The surface covered by this nanobody lay on the β-strands of a bacterial PadR N-terminal domain-containing transcription regulator, and extended onto nearby loops and helices. It offered a patch of aromatic side chains bordered by charged, mostly acidic, residues.

Target sequence: MNKEMLKGTIDLLILSVLKEEDNYGYQISKNITDKSDETFEIQEATLYLALKRLEKQGCIEAYWGEKTHGGKRKYYHIMDQGIKQLDGMKRDFQSLSEVVQRFM

Starting nanobody: QVQLVESGGGLVQPGGSLRLSCAASGFTFIDYAMTWVRQAPGKGPEWIATIFPSGKTDYADSTKGRFTISRDNAKNTLYLQMTSLKPEDTALYYCARGGPPRRGPLFFDYRGPGTQVTVSS

Backbone model:
């Protein structure tokens, strides 16, 4: 898969998961894998780089949370900038998909 | 041991202002998101605002524009500046360590005992 297409698609999926509720890295990856019927298995390193990119862009904010049994997890929250970017990504993907369909 | 202690509540007339404070200890304050929540008598808890480690903020629609969350990391203190107070703002206000719920239960691990705000003529 083209590296640039994969990067843009992963960001869209992460923001979509976080739009539903705040979440942590492992569970974000699991939700994407499950919802894609295992079409996407995102490597941990790839997910981490995408989360850092989205943070740097102001799309998400990280914060620490603790589980009931004392574990410490890094949670992510989608910010207004991230919602705006997600909406744009969805429009762009839809437009691209329509163009590509003309050639299939 | 994590400790959160609120102060600054009281009785205020409609249209008035109050500033709530939350003194935090027992953890590295600057690393955590901090949240204000209120609970009116006979109602469930209501998320008000969250401030993230970066300093960015998120507000519930019901209080947006009237309430301002801030933090002083040097003093390990969280603030809520409330203006244009209304009788429906009457509630127990407490601070919590953790982020906002997006579409689920409140998501925090520690809370303080709260400070009462009463808005009445």
């Amino acid at each position: 898969m083209n590296k640039e297409m994969l990067k843009g698609t992963i960001d869209l999926l992460i923001l979509s998961v976080l739009k539903e509720e705040d979440n942590y890295g492992y569970q974000i990856s699991k939700n994407i894998t499950d919802k894609s019927d295992e079409t996407f298995e995102i490597q941990e390193a790839t997910l981490y780089l995408a989360l850092k990119r989205l943070e740097k862009q102001g799309c998400i904010e990280a914060y620490w949370g603790e589980k009931t049994h004392g574990g410490k997890r890094k949670y992510y929250h989608i910010m207004d900038q991230g919602i705006k970017q997600l909406d744009g990504m969805k429009r762009d993907f839809q437009s691209l998909s329509e163009v590509v369909q003309r050639f299939m | 041991q994590v400790q959160l202690v609120e102060s600054g509540g009281g009785l205020v007339q409609p249209g008035g202002s109050l500033r709530l404070s939350c003194a935090a200890s027992g953890f590295t304050f600057i690393d955590y998101a901090m949240t204000w929540v209120r609970q009116a008598p006979g109602k469930g808890p209501e998320w008000i605002a969250t401030i993230f480690p970066s300093g960015k903020t998120d507000y519930a629609d019901s209080t947006k524009g009237r309430f301002t969350i801030s933090r002083d990391n040097a003093k390990n203190t969280l603030y809520l500046q409330m203006t244009s107070l209304k009788p429906e703002d009457t509630a127990l206000y407490y601070c919590a360590r953790g982020g906002p719920p997006r579409r689920g239960p409140l998501f925090f691990d520690y809370r303080g005992p709260g400070t009462q705000v009463t808005v009445s003529s």

All structures and binding effects described here were computed, not measured. Residues are numbered sequentially along each chain, without an antibody numbering scheme. Every change was made to the nanobody, and each variant was compared with the baseline, the best design up to that point.

## Round 1: Positions 57 and 102

Thr57Tyr in CDR2 was paired with Arg102Asn in CDR3. Thr57 had only grazed the target's Met79, while Arg102 rested against its Glu21. Our calculations indicated that the pair was roughly neutral toward complex formation, and neither was kept. Tyr57 remained marginal, and Asn102 added a hydrogen bond to target Asp22. The loss of a salt bridge between binder Arg97 and target Glu66 may have offset that bond.

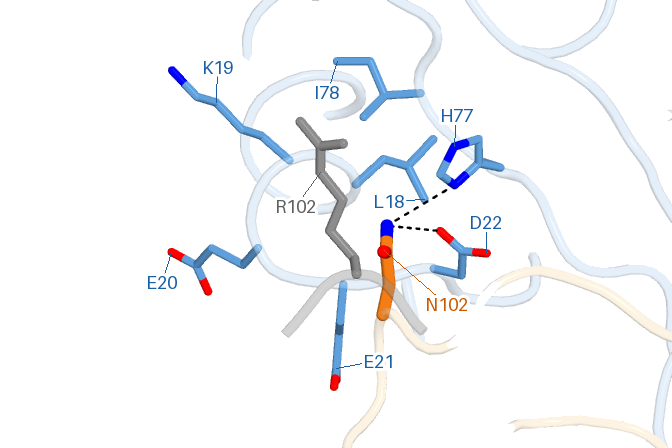
Arg102Asn near target Glu21 and Asp22, with the old side chain gray, the new one orange and target residues blue. Throughout, dashed lines are the polar contacts of just the one model drawn; the text counts only contacts that most of the models share.

## Round 2: Position 56

Lys56Asn replaced a CDR2 lysine that formed a salt bridge with target Glu61. Set against the baseline, the variant was indistinguishable in predicted binding and was put aside. Asn56 hydrogen-bonded to the same glutamate, so one polar contact apparently stood in for another.

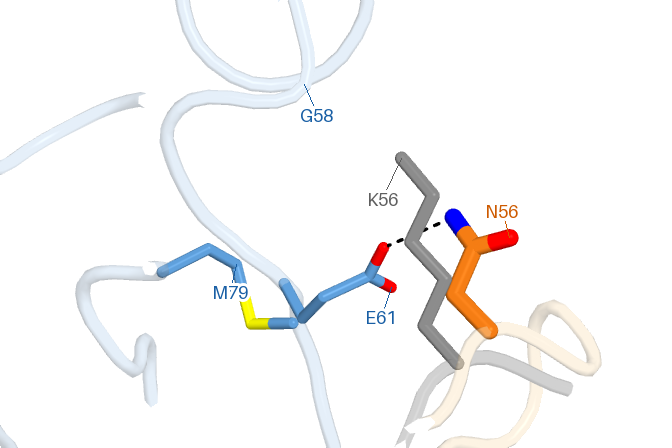
Lys56Asn beside target Gly58, Glu61 and Met79.

## Round 3: Positions 52 and 54

Phe52Ile and Ser54Glu altered CDR2, where Phe52 lay against target Glu61, Tyr63, His77 and Met79, and Ser54 hydrogen-bonded to Glu61. The variant showed a large loss in computed affinity and was dropped. No reliable bound arrangement emerged. Removing a broad ring and placing a carboxylate beside Glu61 could each have contributed.

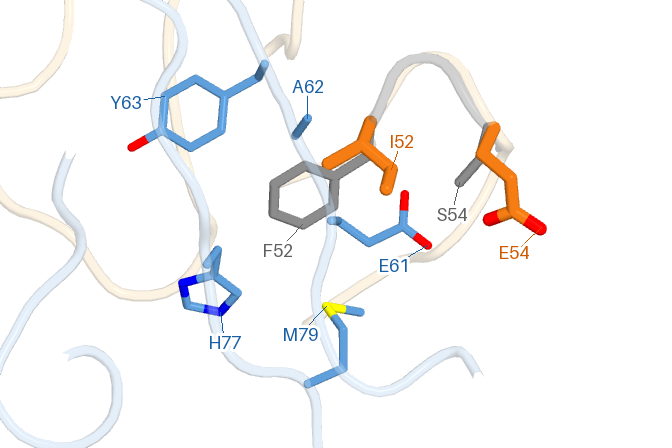
Phe52Ile and Ser54Glu laid onto the earlier design's pose, near target Glu61, Tyr63, His77 and Met79.

## Round 4: Positions 56 and 101

Lys56Asn returned alongside Pro101Gly. Lys56 paired with target Glu61, whereas Pro101 in CDR3 had no lasting target contact. Together the changes seemed to enhance predicted affinity, and both entered the baseline. Asn56 again hydrogen-bonded to Glu61, and Gly101 found no steady partner. Elsewhere, binder Tyr32 gained a hydrogen bond to target Lys72, and binder Pro100 and Phe107 reached target Tyr63 and Asp22, respectively, although the Arg97 salt bridge was lost. Since Lys56Asn alone had been neutral, glycine probably made the difference, perhaps by letting CDR3 settle differently.

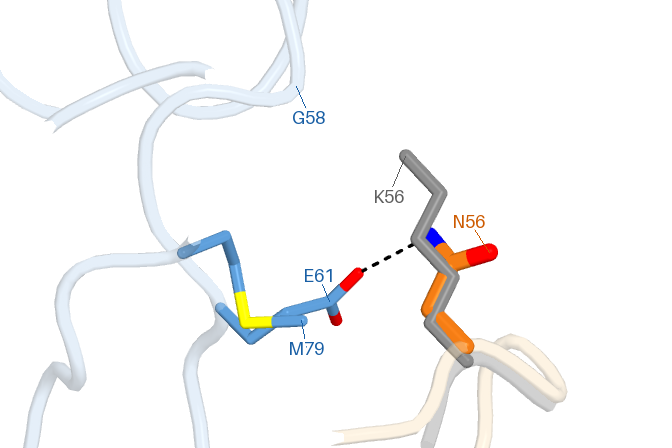
Lys56Asn with target Glu61 and Met79.

## Round 5: Positions 52, 103 and 107

This round combined Phe52Trp, Arg103Lys and Phe107Tyr. Phe52 occupied its patch around target Tyr63, and Arg103 held target Glu20 through a salt bridge and a hydrogen bond to its backbone. Phe107 touched target Glu21, Asp22, Tyr63 and Tyr75. The modelled outcome was a less stable complex, so the baseline stood. Trp52 kept the same partners, but neither Lys103 nor Tyr107 held a steady contact, and binder Asp58 lost its hydrogen bond to target His77. A loosened CDR3 could explain the result, though no single change could be blamed.

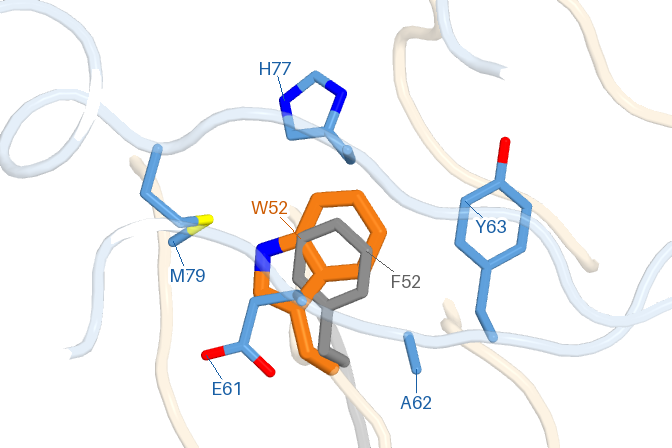
Phe52Trp among target Glu61, Tyr63, His77 and Met79.

## Round 6: Positions 33 and 103

Ala33Leu and Arg103Asn replaced a CDR1 alanine lying against target Tyr63 and the arginine bound to target Glu20. Checked in silico, the pair looked like a severe downgrade and was discarded. The nanobody could not be placed with confidence. Leucine may have crowded a space suited to a methyl group, while asparagine could not supply the salt bridge.

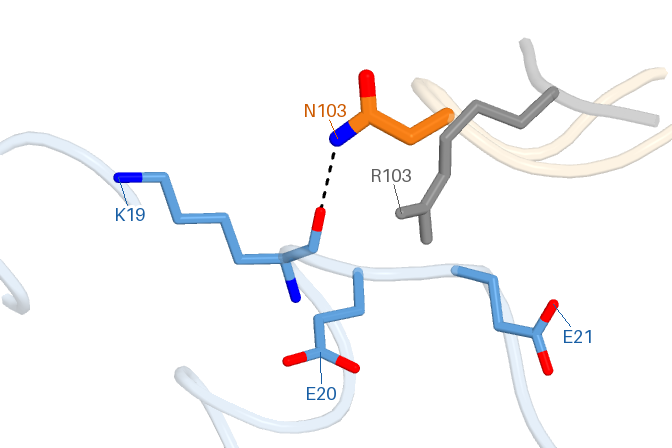
Arg103Asn near target Lys19, Glu20 and Glu21.

## Round 7: Position 100

Pro100Ile changed a CDR3 residue nestled against target Tyr63 and His77. Our calculations indicated that it strongly disfavored complex formation, and proline stayed. Ile100 kept His77 and made a backbone hydrogen bond to target Asp22, but both it and binder Phe107 lost Tyr63. The branched side chain probably disturbed how the loop sat on that ring.

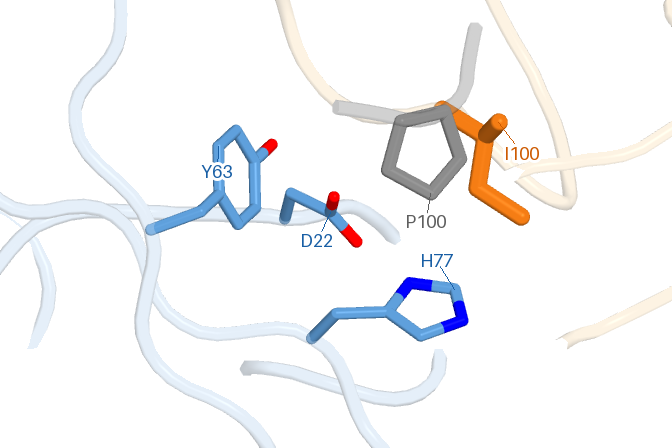
Pro100Ile with target Asp22, Tyr63 and His77.

## Round 8: Position 52

Phe52Asn put a small polar amide in place of the ring spanning target Glu61, Tyr63, His77 and Met79. Predicted binding was far inferior to the baseline's, and the change was rejected. No dependable model of the complex resulted. As a lone change, it suggested that this patch needed a broad nonpolar face from the binder.

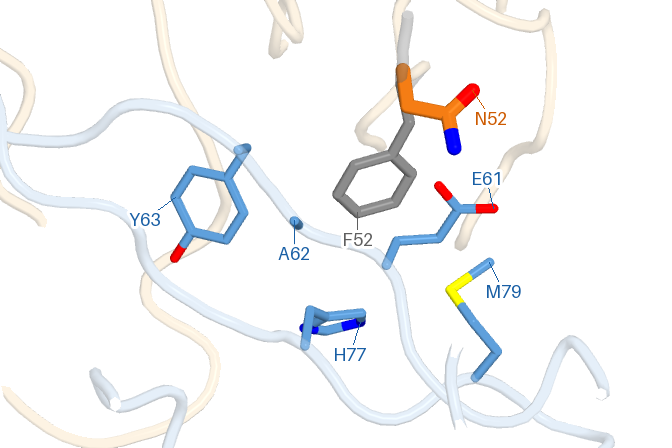
Phe52Asn laid onto the earlier design's pose, beside target Glu61, Tyr63, His77 and Met79.

## Round 9: Positions 30, 56 and 107

Ile30Lys, Asn56Lys and Phe107Tyr came together. Ile30 had no regular partner, Asn56 hydrogen-bonded to target Glu61, and Phe107 contacted target Glu21, Asp22, Tyr63 and Tyr75. The variant registered a gain in computed affinity, and all three changes were carried forward. Lys30 made no steady contact, Lys56 leaned on Glu61, and Tyr107 hydrogen-bonded to Glu21 while retaining Asp22 and Tyr75. The hydroxyl or the extra positive charge near an acidic surface may have helped. Tyr107 had been disengaged in round 5, so its role seemed to depend on its neighbors.

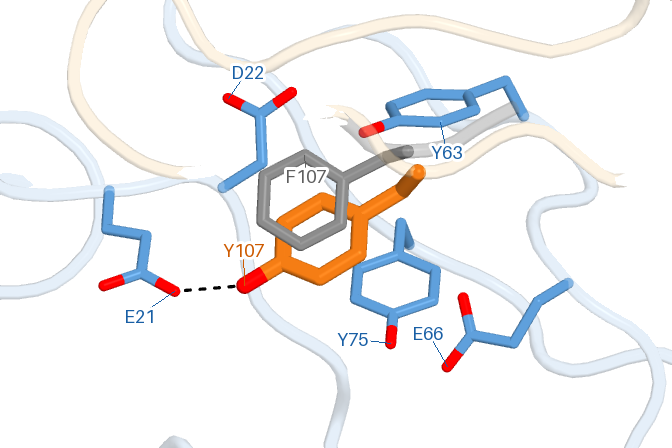
Phe107Tyr among target Glu21, Asp22, Tyr63 and Tyr75.

## Round 10: Position 101

Gly101Lys added a long, charged side chain at a position without steady target contact. It seemed to diminish predicted affinity sharply, so glycine was retained. Lys101 found no partner either, while binder Tyr32 and Pro105 lost their packing against target Lys72 and Glu21, respectively. With both proline and lysine faring worse than glycine, the position probably mattered through backbone conformation.

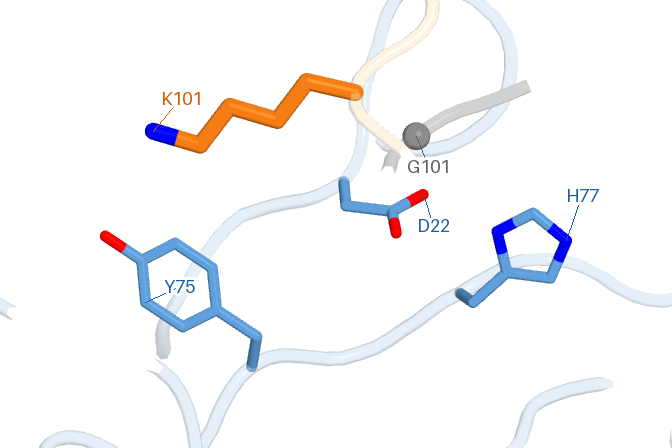
Gly101Lys with target Asp22, Tyr75 and His77.

## Round 11: Positions 56 and 107

Lys56Asn was combined with Tyr107Ser. Lys56 had touched target Glu61, and Tyr107 had engaged target Glu21, Asp22 and Tyr75. The predicted outcome was a destabilized complex, and neither change was adopted. Asn56 recovered its hydrogen bond to Glu61, but Ser107 touched only target Tyr63. Given the neutral result in round 2, loss of the ring was the likelier cause, though it was not tested alone.

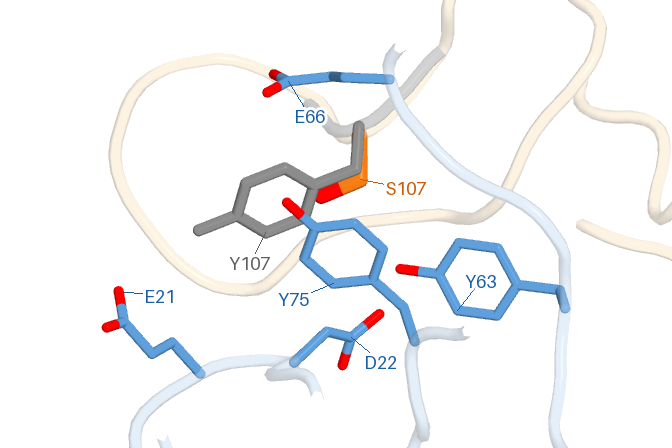
Tyr107Ser near target Glu21, Asp22, Tyr63 and Tyr75.

## Round 12: Position 97

Arg97Gly removed an arginine at the base of CDR3 that now sat near the like charge of target Lys67. In silico, this looked like a major downgrade, and arginine stayed. Gly97 had no stable contact, and the nanobody shifted. Binder Asp31 met target Trp64, while binder Tyr32 and Tyr107 lost their hydrogen bonds to target Lys72 and Glu21. Arginine may have supported the loop's shape, a role outweighing any repulsion.

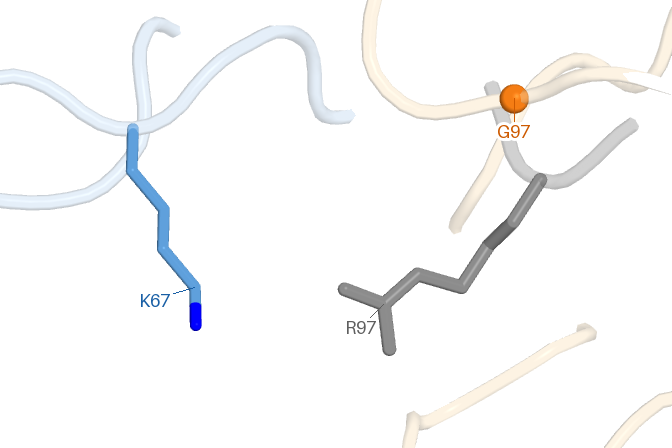
Arg97Gly beside target Lys67.

## Round 13: Position 100

Pro100Gly replaced a proline that, in this baseline, only brushed target Asp22, Tyr63 and His77. Our calculations indicated little effect on complex formation, and the baseline was unchanged. Gly100 made backbone hydrogen bonds to Asp22 and Tyr63. Taken with round 7, this suggested that the site accepted compact residues more readily than branched bulk.

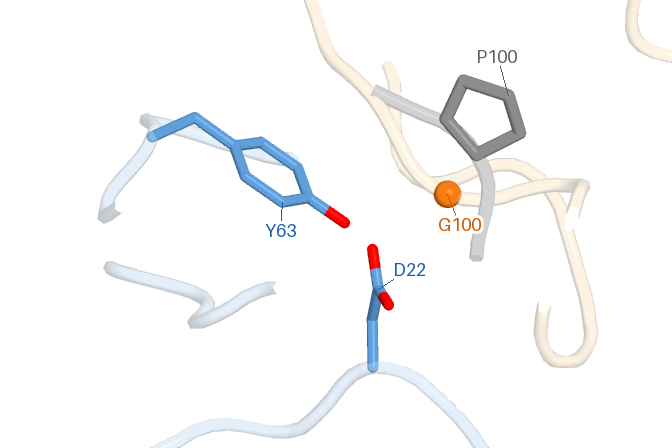
Pro100Gly with target Asp22 and Tyr63.

## Round 14: Positions 52 and 53

Phe52Gly and Pro53Tyr moved the aromatic side chain one position along CDR2. Phe52 still covered target Glu61, Tyr63, His77 and Met79, whereas Pro53 had no persistent contact. Against the baseline, modelled binding proved far inferior, and the pair was dropped. The binding geometry was left uncertain. The neighboring tyrosine apparently could not replace Phe52, and losing proline may also have reshaped the loop.

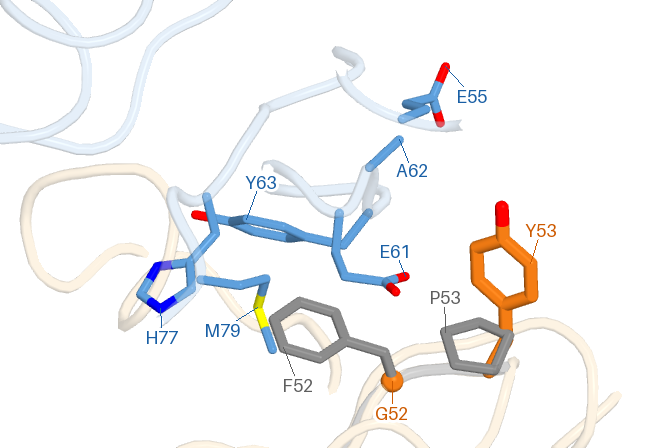
Phe52Gly and Pro53Tyr laid onto the earlier design's pose, near target Glu61, Tyr63, His77 and Met79.

## Round 15: Position 107

Tyr107His exchanged the ring that hydrogen-bonded to target Glu21 and lay against Asp22 and Tyr75. The variant showed a gain in predicted affinity and became the baseline. His107 kept Tyr75 but now packed against target Glu66 and hydrogen-bonded to it. The smaller polar ring seemed well suited to preserving aromatic contact while reaching a different glutamate.

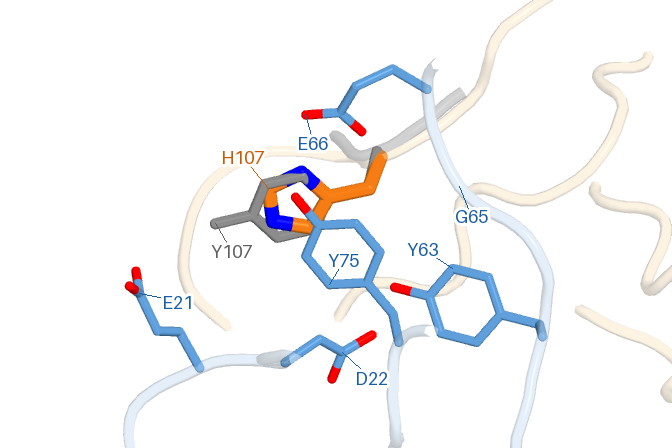
Tyr107His among target Glu21, Asp22, Glu66 and Tyr75.

## Round 16: Positions 102 and 107

Arg102Gly accompanied His107Pro. Arg102 had only skimmed target His77, while His107 engaged target Glu66 and Tyr75. The pair seemed to diminish computed affinity greatly and was not kept. Gly102 lightly touched target Glu21 and Asp22, and Pro107 contacted only target Tyr63. Losing histidine's contacts was a plausible cause, although either change could have altered the CDR3 backbone.

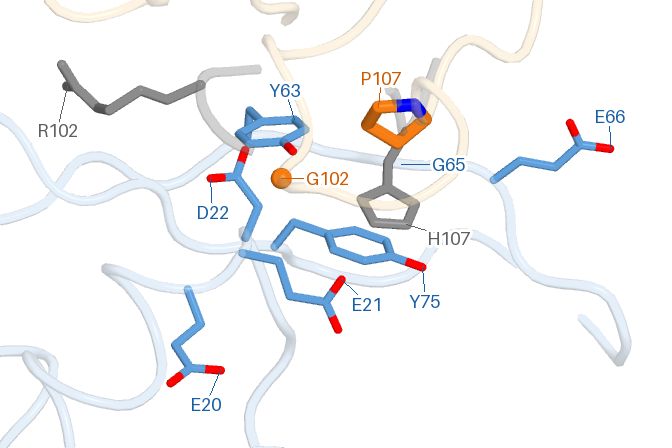
His107Pro and Arg102Gly near target Glu21, Asp22, Tyr63, Glu66 and Tyr75.

## The resulting design

The round 15 variant ranked best overall, with predicted binding far better than the start's and a confidently modelled interface. Its net changes were Ile30Lys, Pro101Gly and Phe107His, position 56 having returned to lysine.

Final nanobody: QVQLVESGGGLVQPGGSLRLSCAASGFTFKDYAMTWVRQAPGKGPEWIATIFPSGKTDYADSTKGRFTISRDNAKNTLYLQMTSLKPEDTALYYCARGGPGRRGPLHFDYRGPGTQVTVSS

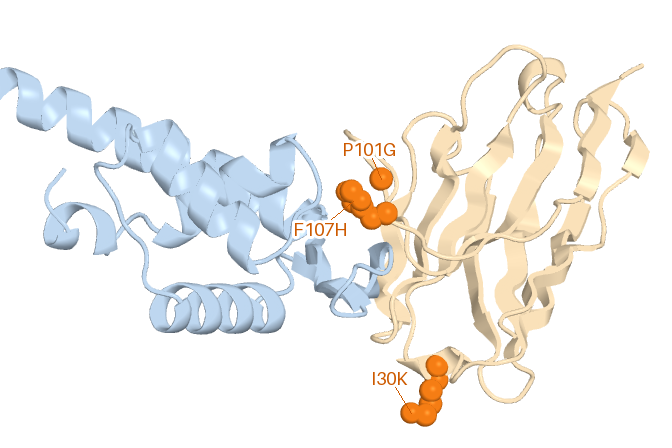
The whole final complex, with the target pale blue, the binder pale orange and side chains that differ from the start as orange spheres.

## What this target wants from a binder

The predictions favored an aromatic ring at binder position 52, covering target Glu61, Tyr63, His77 and Met79; every variant without one fared far worse. Around Phe52, binder Ala33 and Pro100 lay against target Tyr63, while binder Tyr32, Ser54 and Asp58 hydrogen-bonded to target Lys72, Glu61 and His77, respectively. Position 56 accepted lysine or asparagine.

In CDR3, the predictions favored a ring at 107 against target Tyr75, preferably histidine, which also reached target Glu66. They also favored proline or glycine at 100, glycine at 101 and arginine at 97, the last two probably for loop shape. Isoleucine at 100, lysine at 101 and glycine at 97 were the clearest CDR3 choices to avoid. Bulk at 33, an acid at 54 and replacement of Arg103 beside target Glu20 also looked risky, but were tested only alongside other changes.